Substitutions in a nanobody designed against a DUF6881 domain-containing protein

The target is a DUF6881 domain-containing protein from Actinomycetes.

Target sequence: MWHLRVAWLHEFADEPVEILSEVGADGYERRKVERFRDGRIGWADEKCEVGGTGLGEVPVPPLDEINAQQEFVATRIAGGEFERAWTQALSGQ

Starting nanobody, numbered sequentially along the chain: QVQLQESGGGLVQAGGSLRLSCAASGFTSPSNLMGWYRQAPGKEREFVAAITGLGYTWYADSVKGRFTISRDNAKNTVYLQMNSLKPEDTAVYYCAAARSLFRSGLDYWGQGTQVTVSS

Modelled complex:
Amino acid sequence: MWHLRVAWLHEFADEPVEILSEVGADGYERRKVERFRDGRIGWADEKCEVGGTGLGEVPVPPLDEINAQQEFVATRIAGGEFERAWTQALSGQ
Amino acid sequence: QVQLQESGGGLVQAGGSLRLSCAASGFTSPSNLMGWYRQAPGKEREFVAAITGLGYTWYADSVKGRFTISRDNAKNTVYLQMNSLKPEDTAVYYCAAARSLFRSGLDYWGQGTQVTVSS
């Protein structure tokens, strides 16, 4: 398992501005937290989708490929950082 | 609104080749994710291949080395070159697209094109 944070620069009202993902060895997301411009939080795992958030249907590309797109800033993060965001999302946003 | 139109399916002998095309309209950013999925009768839809606006690709293990995905951004069209076809490649092939890599689910689907590979 590895974890990433993506900042997404855009003007859409209905898309997240920050995405945190737990990614399996096969490259697929296992858990995800999304933060929206108005402060709303969405989250998903393999069984549940909350706040309009769901898991991606293709493997996560290499960070270099994500970062080649000017609208994204992707960084690898520690598992503990993801777990804190996950616990916060589930416990009361 | 994005619309996807597949073409290029048909009947082919095992070992043969086909090239599928998917034309997109409704204009979204070149950073779109586009791809191909397939569904055989009685089976769940499965991933085949995907490509980003900048040309990064993924393939299912079952097609790697035989299928090639590509895109022409000026025409808003994605292609799937299928070589060394096997009877197990028989399925309806669907083109699919999302606004970005980080969309939950693929938002847009074509109607599908039948590929039949006879032994």

All structures and binding effects described here are computed predictions, not experimental measurements.

The first variant, S31L, replaces a CDR1 serine that hydrogen-bonds to target Glu71. With S31L, the binder is predicted to hold the target about as tightly as its parent, the best design so far and here the starting sequence. Leu31 has no consistent partner, while binder Trp58 gains contact with target Val58, binder Ser104 bonds to the backbone of target Gly54, and binder Asp107 approaches the like charge of target Glu15. The serine's bond seems dispensable, but the parent is kept.

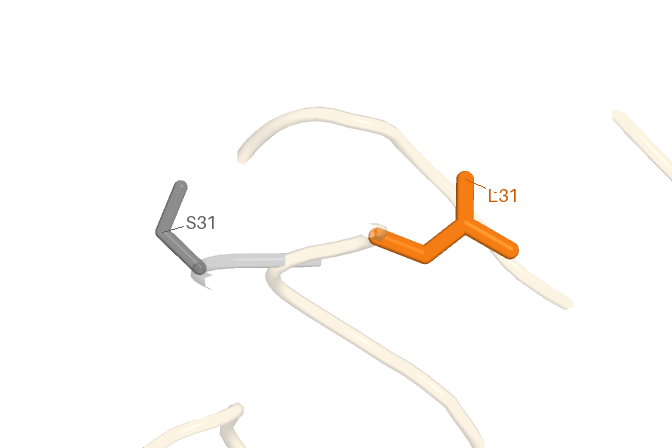
S31L with the old binder superimposed on the new pose, the old side chain gray and the new one orange; target residues, blue in other close-ups, are too distant to be drawn. Here and below, any dashes link polar atoms that lie close in one sampled model; the text follows the consensus of the predictions, so the two can differ.

W58D alters a CDR2 tryptophan that rests against target Pro59 and Pro61 and hydrogen-bonds to the Pro59 backbone. Predicted binding places this variant far below the parent. No reliable pose emerges, so its contacts are unknown. Aspartate probably fits poorly because it offers neither a broad ring to cover the prolines nor a donor for the backbone carbonyl.

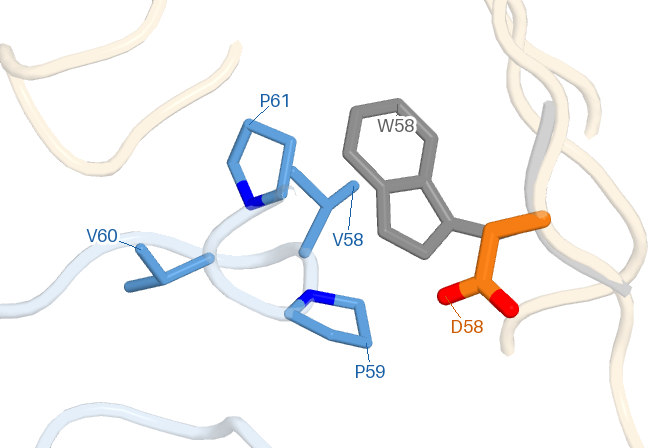
W58D superimposed on the parent's pose, with target Val58, Pro59, Val60 and Pro61.

S31T adds a methyl group to the binder serine that bonds to target Glu71. In this mutant, predicted binding is essentially preserved, and the parent stays. Although Thr31 retains a hydroxyl, it makes no persistent contact, and binder Trp58 takes over from binder Leu33 against target Val58. The bond from position 31 again appears to contribute little.

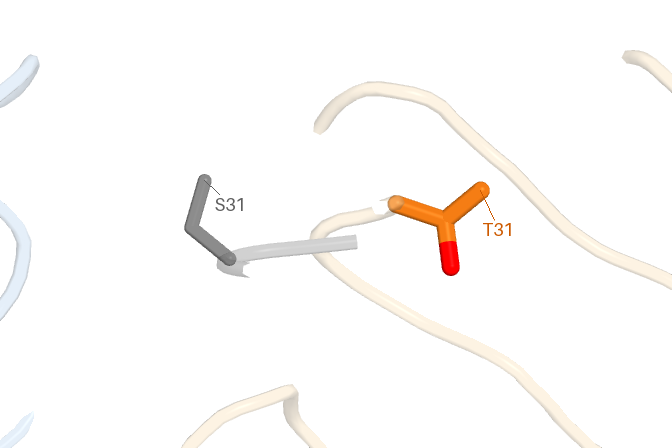
S31T with the old binder superimposed on the new pose and no target residue near enough to draw.

The next variant combines S100V, L101E, F102Y and S104F in CDR3. In the parent, Ser100 touches target Trp8, Leu101 meets target Pro61, Phe102 sits among target Val6, Ile66 and Phe72, and Ser104 lies against target Gly54. In models of the complex, this variant binds less favorably than the parent. It cannot be placed with confidence. Added bulk or polarity may disturb the loop's fit, but no single substitution can be blamed.

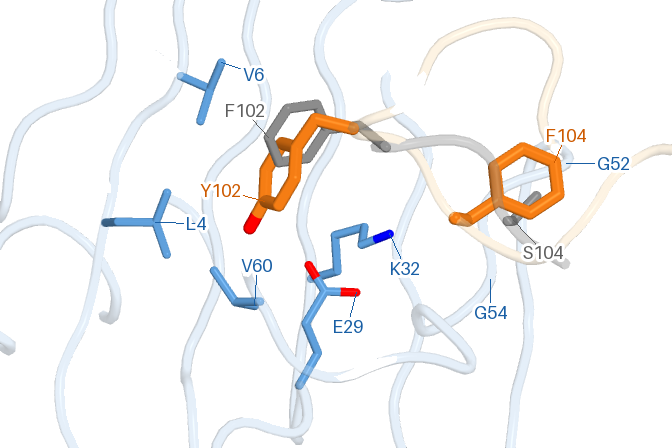
F102Y and S104F, with target residues including Val6, Glu29, Lys32 and Gly54.

S29H, L33W, F102Y and G105L are made together. Binder Leu33 contacts target Val58 and binder Phe102 occupies its hydrophobic site, whereas Ser29 only grazes target Glu71 and Gly105 scarcely reaches target Leu55 and Glu57. Once these substitutions are in the sequence, affinity is expected to be lower. The binding geometry is uncertain. All the new residues are larger, so crowding is plausible; F102Y is shared with the preceding variant, but neither isolates it.

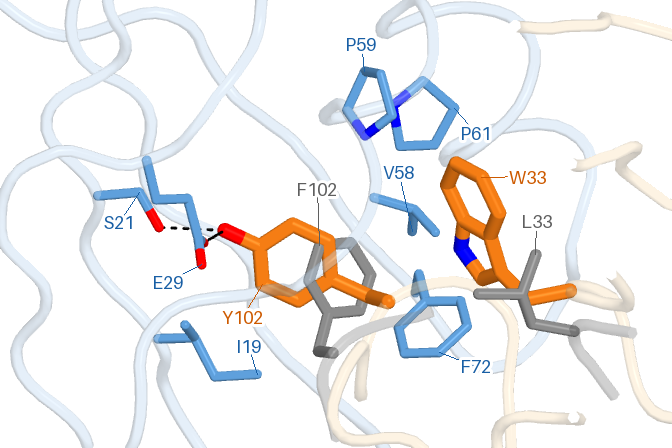
F102Y and L33W, with target residues including Ile19, Val58, Pro61 and Phe72.

W58N puts a neutral amide in place of the binder tryptophan covering target Pro59 and Pro61. This variant is predicted to be a worse binder than the parent. There is no dependable pose to inspect, but the loss is smaller than with aspartate, suggesting that removing the ring is costly and that a negative charge adds to the cost.

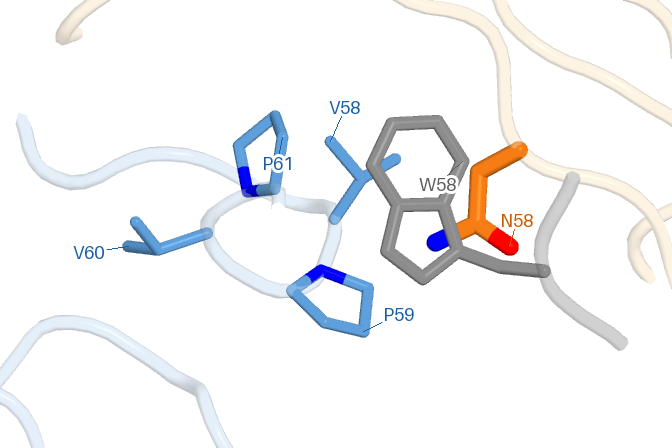
W58N, with target Val58, Pro59, Val60 and Pro61.

S31N exchanges the binder hydroxyl that bonds to target Glu71 for an amide. With S31N, the modelled binder appears to bind about as tightly as before, and the parent is retained. Asn31 both bonds to and lies against Glu71. Binder Tyr37 gains a hydrogen bond to target Glu57, Trp58 replaces Leu33 against target Val58, and binder Asp107 nears target Glu15. Position 31 thus seems tolerant, whether or not its side chain reaches the glutamate.

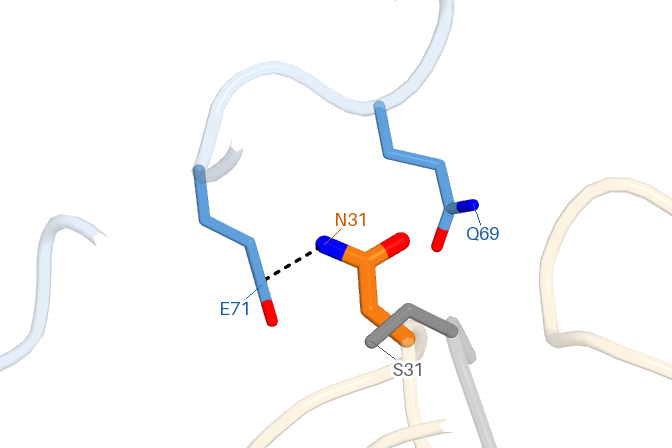
S31N, with target Gln69 and Glu71.

Y56I replaces a CDR2 tyrosine that lies across target Pro61, Pro62 and Glu65. The prediction places its binding below that of the parent. Its pose is unresolved, but aromatic faces generally stack well on proline rings, and a branched aliphatic chain probably covers this patch less effectively.

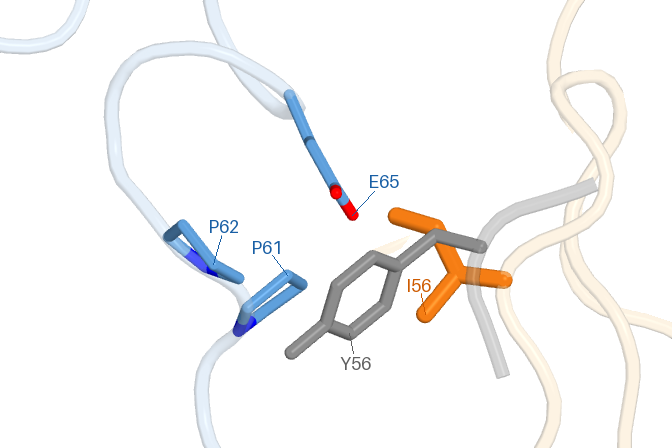
Y56I, with target Pro61, Pro62 and Glu65.

L106F enlarges a CDR3 leucine that only brushes target Glu57. In this mutant, predicted binding is enhanced, and it becomes the parent. Phe106 itself remains at the margin of Glu57. Elsewhere, binder Tyr37 gains a hydrogen bond to that glutamate, and binder Trp58 engages target Val58 as binder Leu33 leaves it. The ring may act indirectly by settling the loop, but the same shifts accompany S31N without benefit, so the contacts do not explain the gain.

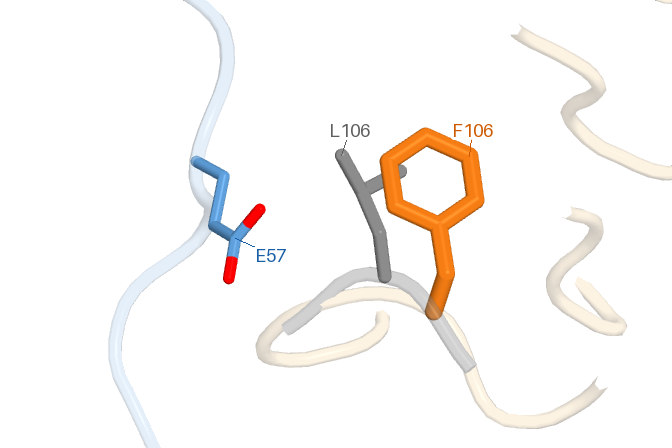
L106F, with target Glu57.

R103D reverses the charge of a CDR3 arginine that forms a salt bridge with target Glu15. In the computed complex, the variant binds about as favorably as the parent, which is kept. Asp103 now sits near Glu15, an ordinarily repulsive arrangement. The contacts do not account for this tolerance, although exposure to solvent could weaken attraction and repulsion alike.

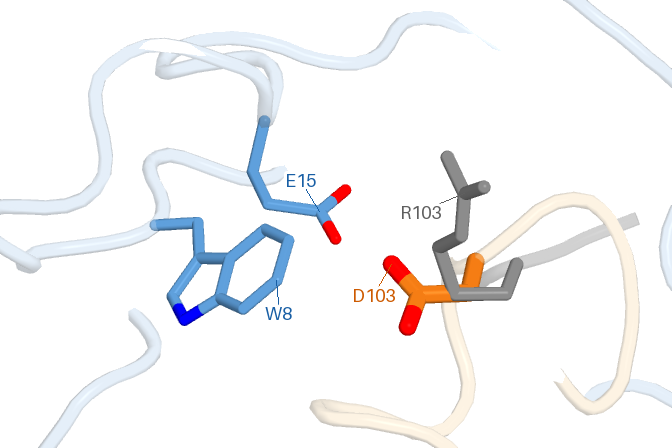
R103D, with target Trp8 and Glu15.

W58N is next made in the parent carrying L106F, where the tryptophan spans target Val58, Pro59 and Pro61 and bonds to the Pro59 backbone. With asparagine in the sequence, affinity is expected to be lower. Asn58 retains only packing against Pro59. Binder Leu33 regains target Val58, and binder Thr52 and Leu54 reach target Glu65, but these additions apparently cannot replace the indole's surface and hydrogen bond.

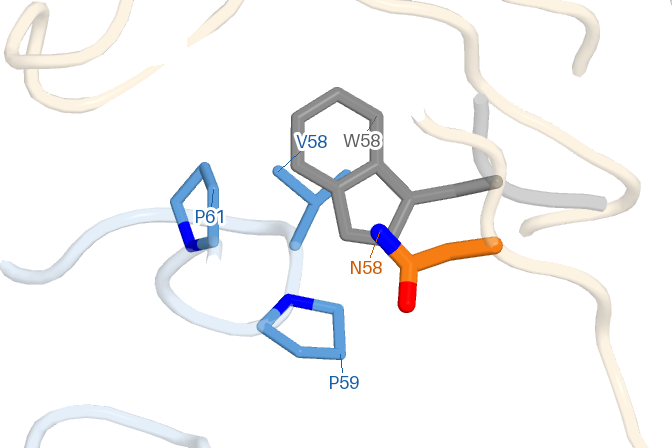
W58N, with target Val58, Pro59 and Pro61.

A50L extends a CDR2 alanine that lies just within reach of target Val58. The variant is modelled as a poorer binder than the parent. Leu50 does press against Val58, and binder Phe102 gains target Ile19, so the contacts alone do not explain the loss. One possibility is that the larger side chain strains the surrounding fit.

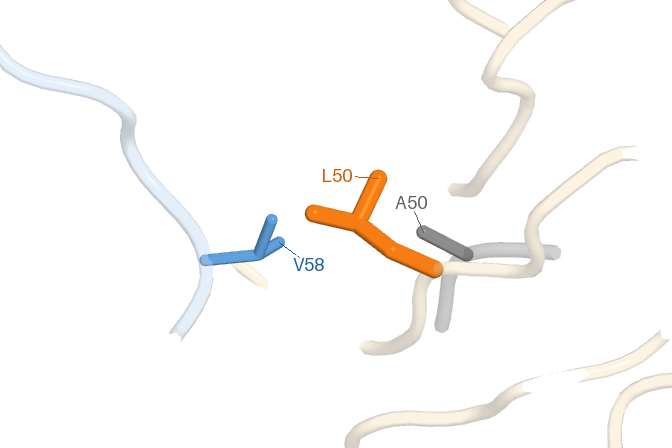
A50L, with target Val58.

L101E introduces a charge at the CDR3 leucine resting on target Pro61. With L101E, the binder is predicted to bind more tightly, and the substitution joins L106F in the parent. Glu101 keeps the proline contact and adds a hydrogen bond to target Gln69, while binder Phe102 reaches target Ile19. Its methylene groups probably preserve the packing while its carboxylate finds a polar partner. The same substitution belongs to the earlier unfavorable CDR3 combination, showing how a group result can hide a change that helps in another context.

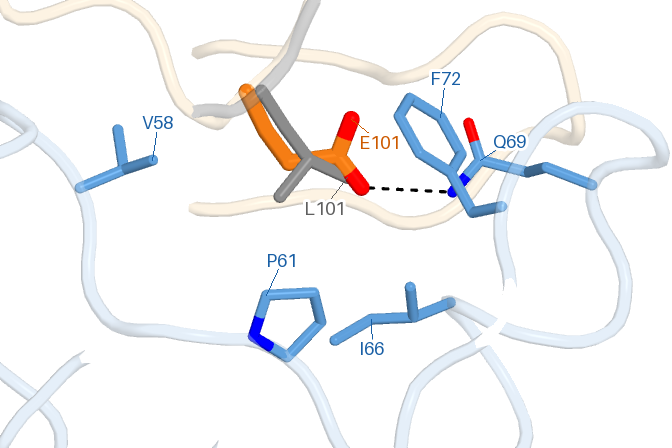
L101E, with target Val58, Pro61, Ile66, Gln69 and Phe72.

R99Y, S100T, F102L and R103D together rework CDR3. Binder Arg99 lies against target Trp8, Phe12 and Glu15 and forms salt bridges with Asp14 and Glu15, the latter also paired with binder Arg103. Ser100 touches target Trp8 and Phe72, and Phe102 contacts target Val6, Ile19, Ile66 and Phe72, with a backbone hydrogen bond to Lys32. Computed binding puts this variant below the parent.

Binder Tyr99 and Thr100 preserve the packing, Leu102 loses only target Ile19, and Ser104 gains a bond to the backbone of target Gly54. The salt bridges disappear, however, leaving binder Asp103 beside target Glu15. Since R103D alone is tolerated in the previous parent, the lost charge at 99 and the smaller side chain at 102 are plausible causes, though neither is isolated.

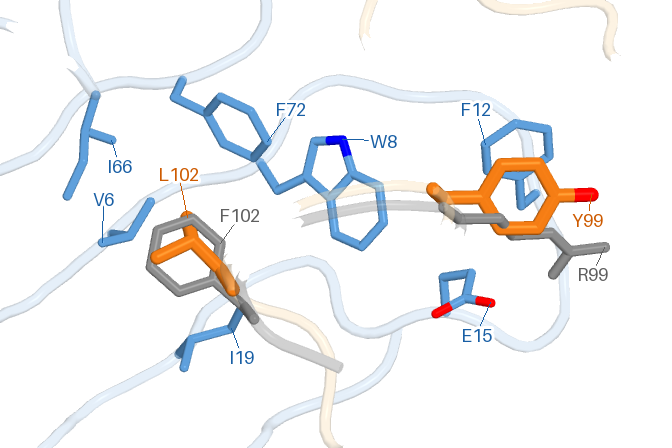
F102L and R99Y, with target Val6, Trp8, Phe12, Glu15, Ile19, Ile66 and Phe72.

R99D alone reverses the charge of the binder arginine that pairs with target Asp14 and Glu15 and lies along Trp8 and Phe12. In this mutant, predicted binding is greatly diminished. Asp99 loses those interactions and faces the like charge of Glu15. Binder Thr28 and Ser31 gain contacts, while Ser100 loses target Phe72 and Phe102 loses target Ile19. Arginine probably suits this site because it combines a long surface for the aromatic rings with a positive charge for the acids, and aspartate supplies neither.

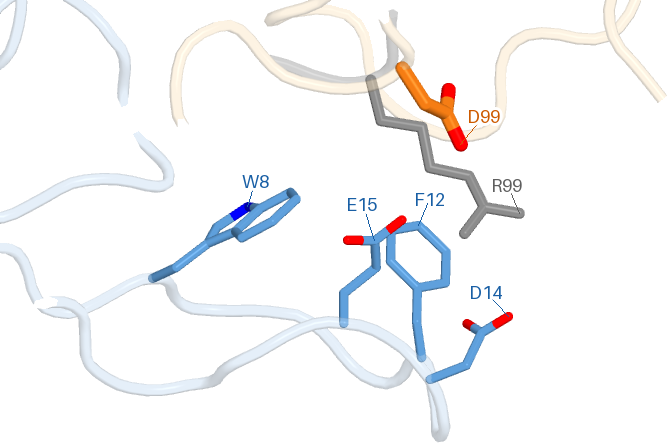
R99D, with target Trp8, Phe12, Asp14 and Glu15.

P30S, S31G, L54V and E101I span all three binding loops. Binder Pro30 has no stable partner, Ser31 touches and bonds to target Glu71, Leu54 meets target Ala68 and Gln69, and Glu101 contacts target Pro61 and bonds to Gln69. In models of the complex, this variant binds more favorably than the parent and replaces it. Binder Ser30 now bonds to target Glu71 through both side chain and backbone, and Gly31 does so through its backbone. Val54 and Ile101 retain their predecessors' packing, although the bond to target Gln69 is lost. Removing proline frees a backbone amide, and glycine may help CDR1 turn toward the glutamate, but the gain belongs to the combination.

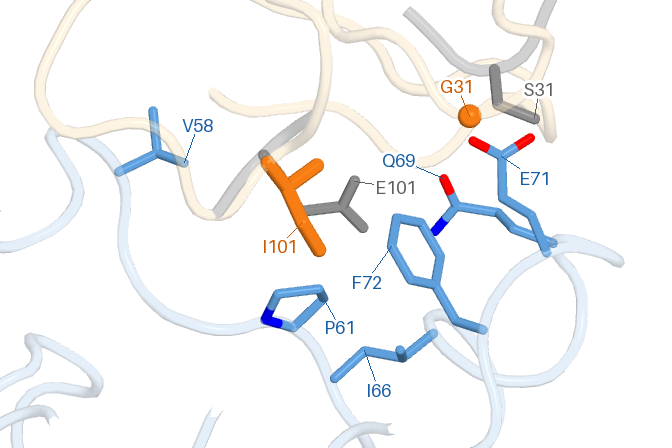
E101I and S31G, with target Val58, Pro61, Ile66, Gln69, Glu71 and Phe72.

This variant is the best of the series, differing from the start by P30S, S31G, L54V, L101I and L106F. Its predicted binding is far better than that of the starting design, and its interface is modelled with moderate confidence.

Final sequence: QVQLQESGGGLVQAGGSLRLSCAASGFTSSGNLMGWYRQAPGKEREFVAAITGVGYTWYADSVKGRFTISRDNAKNTVYLQMNSLKPEDTAVYYCAAARSIFRSGFDYWGQGTQVTVSS

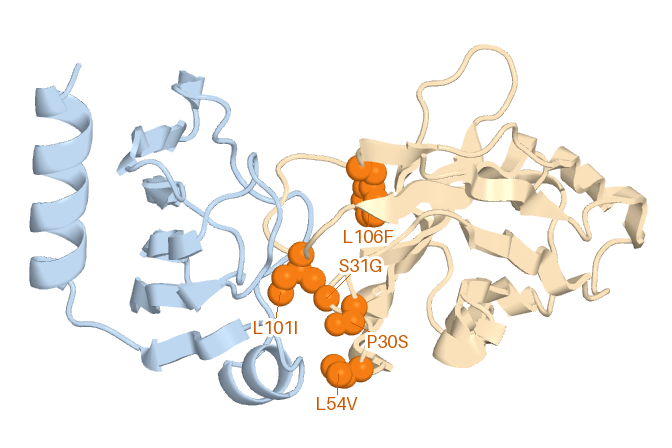
The whole final complex, with the target pale blue, the binder pale orange and side chains that differ from the start as orange spheres.

The predictions favor a binder that covers the target's stretch from Val58 to Pro62 with aromatic rings, namely Trp58 and Tyr56, supported by framework Phe47 and by Tyr37 at neighboring target Glu57. They also favor a long, positive side chain at binder position 99, where target Trp8 and Phe12 adjoin Asp14 and Glu15. Binder Phe102 fills the hydrophobic site formed by target Val6, Ile19, Ile66 and Phe72; every variant that changes it fares worse, although none changes it alone. Phenylalanine is preferred to leucine at binder position 106, for reasons that remain unclear.

Position 101 of the binder maintains packing against target Pro61, with glutamate improving on leucine and isoleucine present in the best combination. That combination also offers target Glu71 small CDR1 residues with available backbone donors. The side chains at binder positions 31 and 103 appear more forgiving. The predictions disfavor leucine in place of binder Ala50, loss of the rings at 56 and 58, and above all aspartate at 58 or 99.